The target is a DUF1902 domain-containing protein.

Target sequence: MFKPSVLKFANPFNVEVCHDQEENVWVAQCDDLGLVTEAETYEELTERVWEIAPDLFEMNGFIGNPARIRLSFTQEQSYQDRIAL

Starting nanobody sequence: QVQLQESGGGLVQPGSSLRLSCAASGFPFDFYAMHWVRQAPGKGPEWVSIINAKGSKTNYATSVKGRFSISRDNPSKTLYLQMNSLRPEDSAVYYCARQRPGYNFNNLGLDSLDYRGQGTQVTVSS

Predicted complex (target, then binder):
């Protein structure tokens, strides 16, 4: 099977997400962008990530249009994480 | 509750090496970029180094580049600073510090930090 990644877009930045149960906040980080942020809900977290990621793209010296960046959000959950929600 | 505890400082001669450690707890350590900062008596704080959450990217103040090496061990929630070729001007209290949520990785200013430990004293004297 053929994957046309080189034909269309830069690879997305991977934003990792977890829930900090001690502080009861959602936390996101992206090493390539030097991004770390937190919010009370997952929805607020994604909004905040999108507010700052284009600026971090420019500040970290990436070449390209910040308005065209792509983000992939990844969260690993366990059964215990799920039932604690 | 976020806790950071530095150790490994001491009194050494110029040209010596020291390795500082910082034990972290109370937050998902592997999600946060971490910093070392230092403060000499009577001076303002000085940023020293940063390492990203995964430990794959580092940066240093020009005054220490080539001599200091920041590292981390995420399973043990520990941050390190290897200091080689120490000079008298490196004398300071050294603090580990956590990256403030909502700031970028390339911000080398002190206002990008939210928590620090109590510090460990490094004195380089002939």
């Amino acid at each position: 099977m053929f994957k046309p990644s080189v034909l269309k877009f830069a690879n997305p930045f991977n934003v990792e997400v977890c829930h900090d149960q001690e502080e009861n906040v959602w936390v996101a980080q992206c090493d390539d962008l030097g991004l770390v942020t937190e919010a009370e809900t997952y929805e607020e977290l994604t909004e905040r990530v999108w507010e700052i990621a284009p600026d971090l793209f420019e500040m970290n010296g990436f070449i390209g249009n910040p308005a065209r960046i792509r983000l992939s959000f990844t969260q690993e959950q366990s059964y215990q994480d799920r039932i604690a929600l | 509750q976020v806790q950071l505890q530095e150790s490994g400082g001491g009194l050494v001669q110029p040209g010596s090496s020291l390795r500082l450690s910082c034990a972290a707890s109370g937050f998902p350590f592997d999600f946060y970029a971490m910093h070392w900062v230092r403060q000499a008596p009577g001076k303002g704080p000085e940023w020293v180094s940063i390492i990203n959450a995964k430990g794959s990217k580092t940066n240093y103040a020009t005054s220490v580049k080539g001599r200091f090496s920041i590292s981390r061990d995420n399973p043990s929630k520990t941050l390190y600073l290897q200091m080689n070729s120490l000079r008298p001007e490196d004398s300071a209290v050294y603090y580990c510090a956590r990256q403030r949520p909502g700031y970028n990785f390339n911000n080398l200013g002190l206002d990008s930090l939210d928590y620090r430990g109590q510090g460990t004293q490094v004195t380089v004297s002939s």

All structures and outcomes here are computed predictions, and none has been confirmed by experiment.

## Y32F and N104H

Do Y32F and N104H weaken the predicted interaction? Yes, they weaken it. Binder Y32 rests against target V27 and V36, while binder N104 grazes target L56 and M59. The variant cannot be placed reliably, so its contacts cannot show which replacement matters.

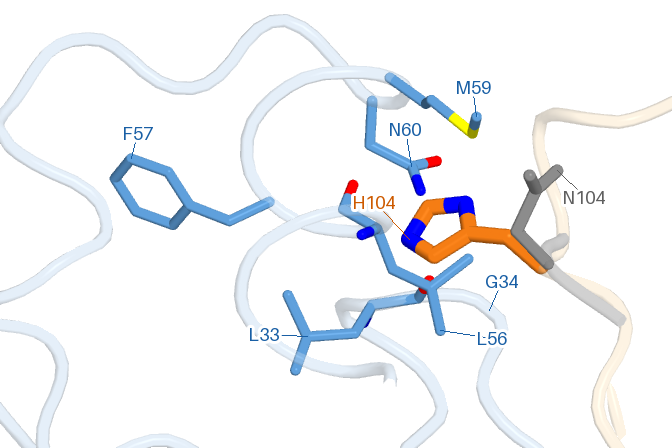
N104H overlaid on the parent's pose near target L56 and M59, with the old side chain gray, the new one orange and target residues blue. Each close-up shows one of several predicted models, with close polar atoms joined by dashes; the text follows the consensus of the predictions, so the two can differ.

## K54R and F105M

Might the K54R, F105M variant bind more poorly? Yes, poorer binding is expected. Binder K54 forms a salt bridge with target E16 and contacts target D31, whereas binder F105 has no consistent partner. Arginine preserves the charge, yet no dependable pose emerges, and either replacement could be responsible.

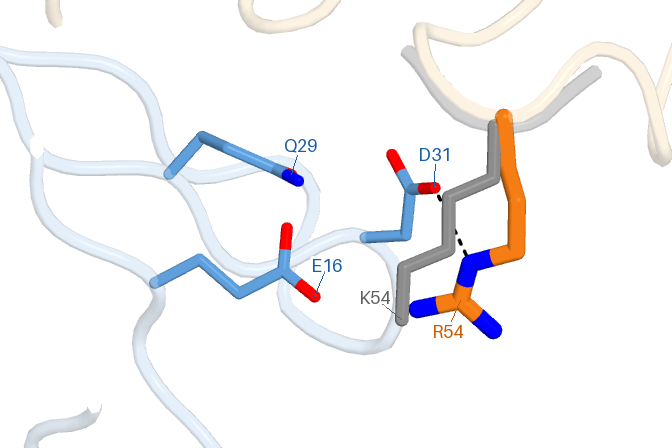
K54R beside target E16, Q29 and D31.

## Y32R and N52S

Do Y32R and N52S raise predicted binding? They do, greatly, and this variant becomes the parent sequence. In CDR2, serine hydrogen-bonds to target D31 where asparagine only packed. In CDR1, arginine gives up most of tyrosine's packing, just brushing target V36.

The backbones of binder G55 and Q1 gain hydrogen bonds to target D31 and E22 respectively, and binder K54 meets target Q29. The smaller serine may let CDR2 settle around the aspartate, though its effect is not isolated.

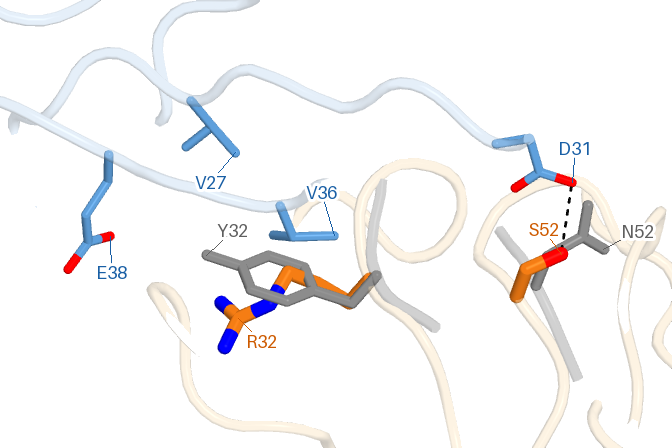
Y32R and N52S with target V27, D31, V36 and E38.

## S56K

Is S56K a help, a hindrance or neither for predicted binding? A large hindrance. Binder S56 hydrogen-bonds to target D31 through both backbone and side chain. Lysine keeps the backbone bond and adds a salt bridge to target D32, while binder K57 and N106 gain bonds to the target backbone. These gains apparently cannot replace the small hydroxyl's bond.

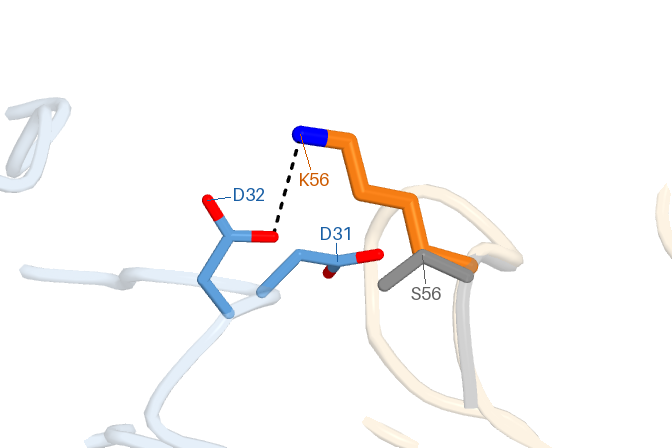
S56K beside target D31 and D32.

## K54E and Y103L

Up, down or flat: predicted binding after K54E and Y103L? Sharply down, with no reliable pose. Glutamate puts a negative charge where binder K54 paired with target E16, close to target D31, so repulsion is plausible. Binder Y103 only skims target G34 and V36, but its replacement may contribute.

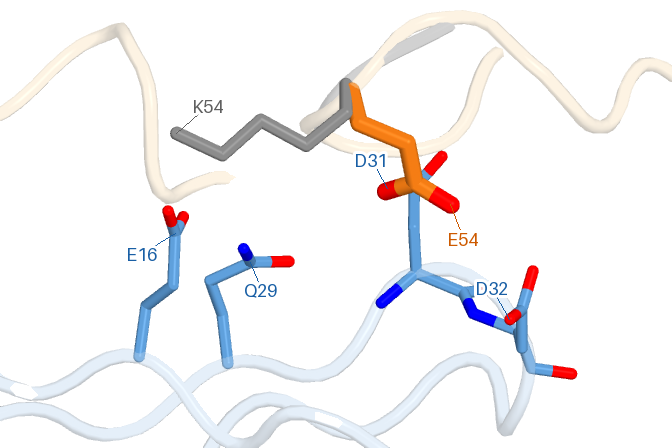
K54E overlaid on the parent's pose near target E16, Q29, D31 and D32.

## G102V and Y103F

Do G102V and Y103F weaken or strengthen the modelled grip? They weaken it. In CDR3, valine retains glycine's backbone bond with target V36 and adds contacts with target T37 and I52. Phenylalanine lies against target E38 and R48, away from tyrosine's partners. Meanwhile, binder F105 loses its backbone bond and packing with target G34, and binder N106 loses packing with target M59, suggesting a costly shift of the loop.

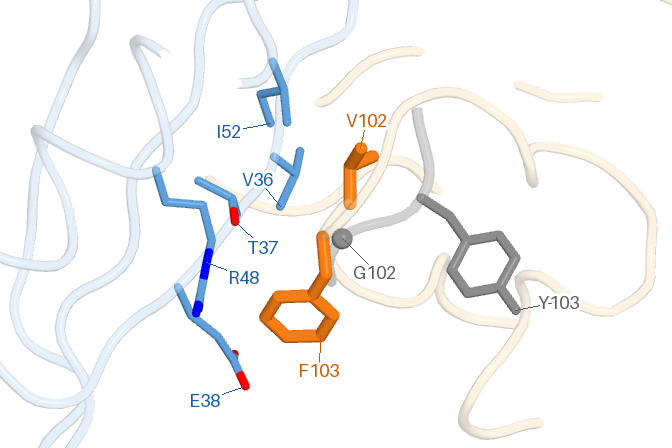
G102V and Y103F with target V36, T37, E38, R48 and I52.

## A33Q

Does A33Q weaken the predicted interaction? No, the interaction tightens, and A33Q joins the parent sequence. Alanine in CDR1 hardly reaches target V36, while glutamine packs against it. The longer side chain probably fills space beside this target strand.

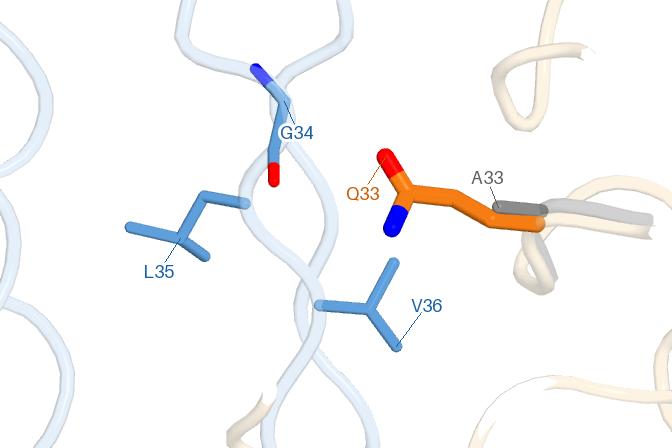
A33Q beside target G34, L35 and V36.

## S52D and N104Y

Might the S52D, N104Y variant bind more poorly? Yes, much poorer binding is expected. In the parent, binder S52 bonds to target D31 and binder N104 leans on target L56. The variant has no trustworthy pose, but placing one aspartate beside another is a likely source of repulsion.

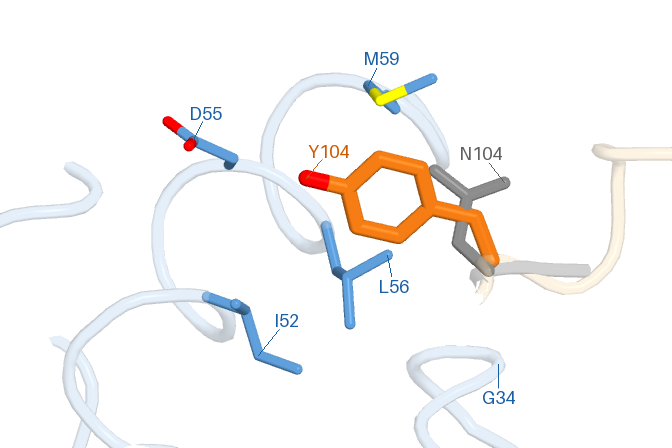
N104Y near target I52, D55, L56 and M59.

## S52K and Y103D

Do S52K and Y103D raise predicted binding? They don't; they lower it greatly. Lysine bonds to the backbone of target D31, where serine bonded to the side chain, and aspartate loses tyrosine's faint contacts. Binder G55 loses its bond to target D31, and binder K57 lets go of target D32 and N60. Despite its complementary charge, lysine may crowd CDR2.

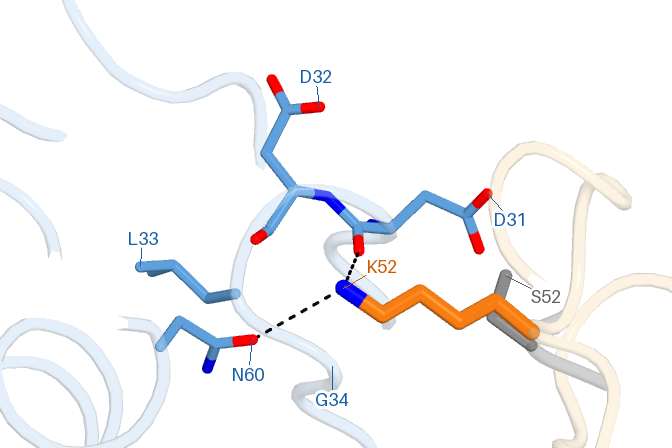
S52K near target D31, D32 and N60.

## S52K and A53S

Are S52K and A53S together a help, a hindrance or neither? A large predicted hindrance. Binder A53 sits against target Q29 and, like binder S52, hydrogen-bonds to target D31. The variant's placement is uncertain. A second setback involving S52K fits a need for a small residue there, although neither variant tests it alone.

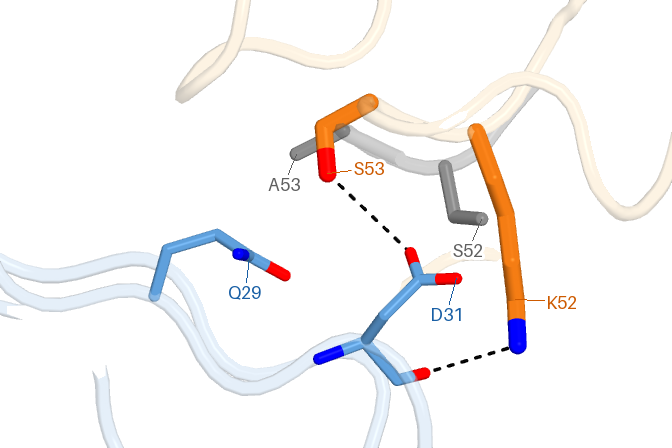
A53S and S52K beside target Q29 and D31.

## G26Q

Up, down or flat: predicted binding after G26Q? Flat, so the parent sequence stays. Glycine and glutamine both merely brush target E22, suggesting that this CDR1 position is peripheral.

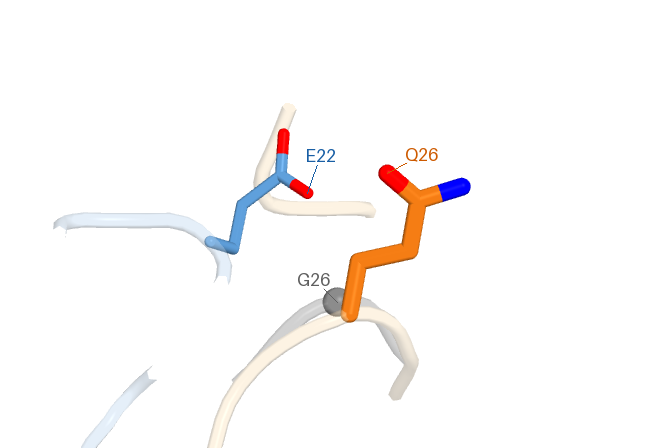
G26Q near target E22.

## F31M and Q33Y

Do F31M and Q33Y weaken or strengthen the modelled grip? They weaken it greatly. Methionine covers phenylalanine's patch, target E16, V17, C18, V27 and Q29, plus A28. Tyrosine retains packing with target V36 and bonds to the backbone of target C30 and L35. However, binder K54 loses target Q29 and binder K57 loses target N60. Losing the flat ring at position 31 or adding bulk at 33 may be costly, but the contacts do not fully explain the drop.

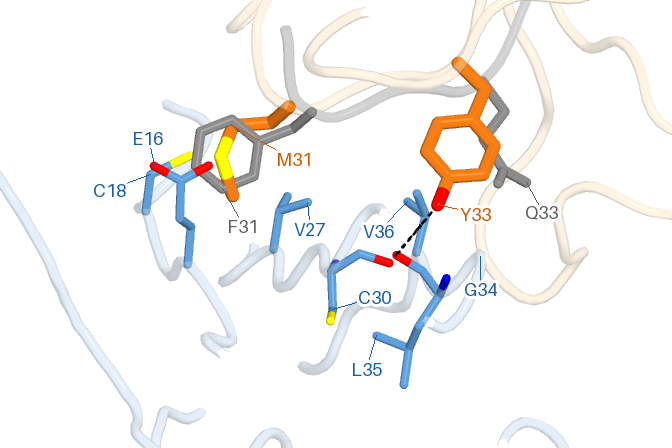
F31M and Q33Y with target E16, C18, V27, C30, L35 and V36.

## G55S and N104Y

Do G55S and N104Y weaken the predicted interaction? No, it is essentially unaffected, and neither is kept. Serine preserves glycine's backbone bond to target D31, and tyrosine extends asparagine's packing from target L56 to M59. Tolerance of N104Y here points toward S52D as the cause of their earlier joint loss.

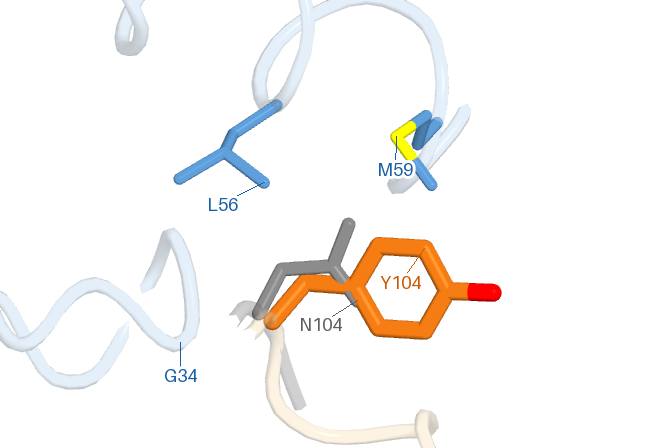
N104Y beside target G34, L56 and M59.

## K57T and Y103W

Might the K57T, Y103W variant bind more poorly? Yes, poorer binding is expected. Threonine, presumably too short, loses lysine's packing with target D32 and hydrogen bond to target N60. Tryptophan touches target G34 and V36 as lightly as tyrosine, while binder F105 loses its backbone bond with target G34. Either loss could matter.

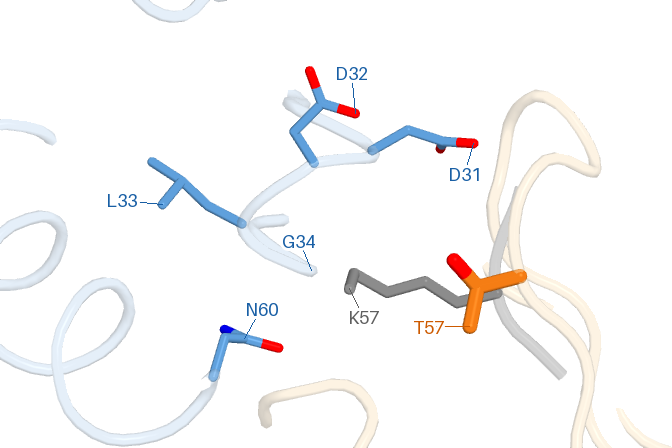
K57T near target D31, D32 and N60.

## N104P and N106Q

Do N104P and N106Q raise predicted binding? They do, and both enter the parent sequence. Proline shifts position 104's packing from target L56 to M59. Where binder N106 only grazed target M59, glutamine packs against it and hydrogen-bonds to target N60. Longer reach toward this helix and a stiffer CDR3 may both contribute.

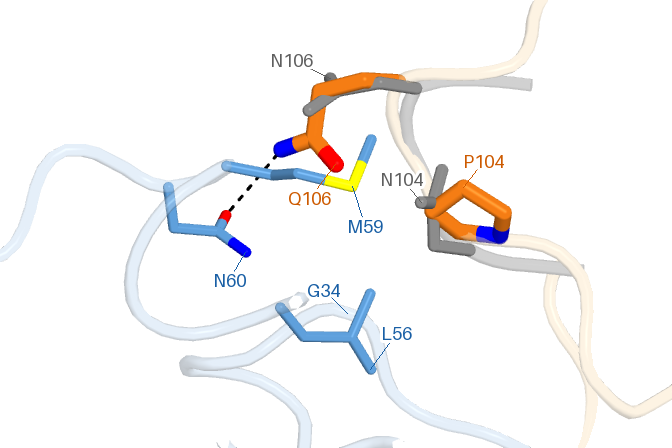
N104P and N106Q with target G34, L56, M59 and N60.

## L108R

Is L108R a help, a hindrance or neither for predicted binding? Neither, really, and it is not kept. Leucine and arginine alike lack lasting target contact at this CDR3 position, which probably explains the indifference.

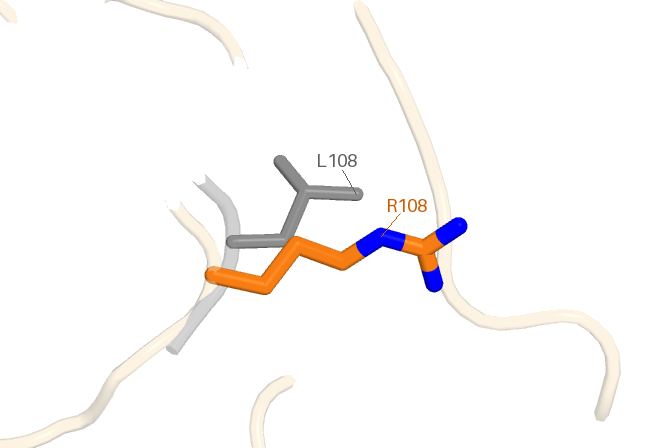
L108R, with no target residue near enough to draw.

## F31R and K54D

Up, down or flat: predicted binding after F31R and K54D? Far down, with no dependable pose. Arginine replaces the ring lying across target V17, C18 and V27, and aspartate replaces the positive partner of target E16. Lost packing and charge repulsion are both plausible causes.

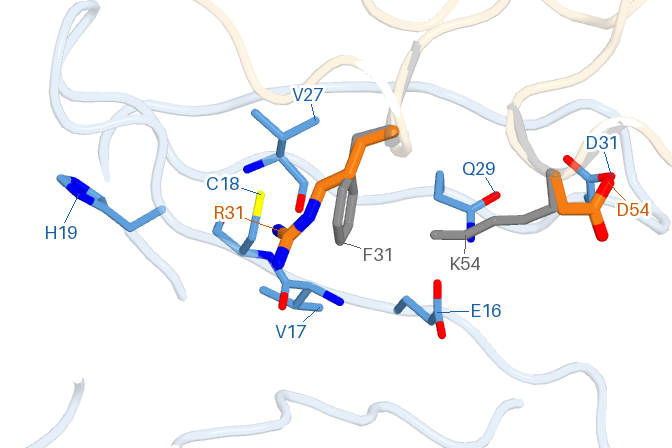
F31R and K54D overlaid on the parent's pose near target E16, V17, C18, V27, Q29 and D31.

## What the predictions favor

The best design carries Y32R, A33Q, N52S, N104P and N106Q. Its interface is confidently modelled, and it is predicted to bind far better than the starting nanobody.

Final sequence: QVQLQESGGGLVQPGSSLRLSCAASGFPFDFRQMHWVRQAPGKGPEWVSIISAKGSKTNYATSVKGRFSISRDNPSKTLYLQMNSLRPEDSAVYYCARQRPGYPFQNLGLDSLDYRGQGTQVTVSS

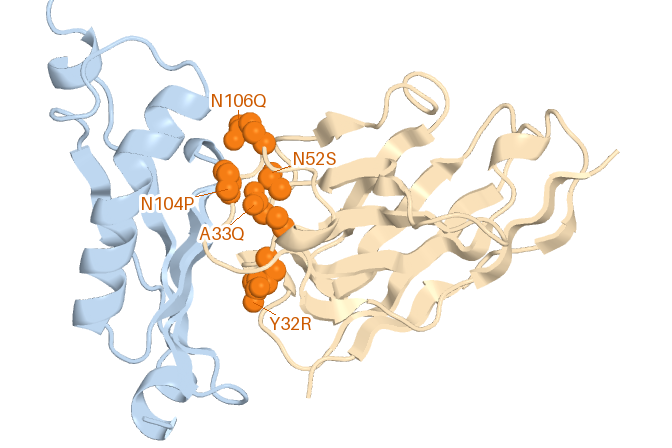
The final complex, with the target pale blue, the binder pale orange and side chains that differ from the start as orange spheres.

The predictions favor a CDR2 that surrounds target D31 with hydrogen bonds, from small serines at binder positions 52 and 56 and the backbone of 53 through 56. Long, positive lysines at binder 54 and 57 reach target E16 and N60 respectively.

Along the target's strands, they favor aromatic F31 and glutamine at 33 in the binder, supported by packing from P28 and P101 and a backbone bond from G102. Against the helix bearing target M59 and N60, they favor binder P104 and Q106 as a pair.

They disfavor lysine at binder 56 and, judging from paired replacements, charged residues at 52, acids at 54 and loss of the ring at 31. New contacts appear to be a poor trade when they cost existing hydrogen bonds to target D31, G34 or N60.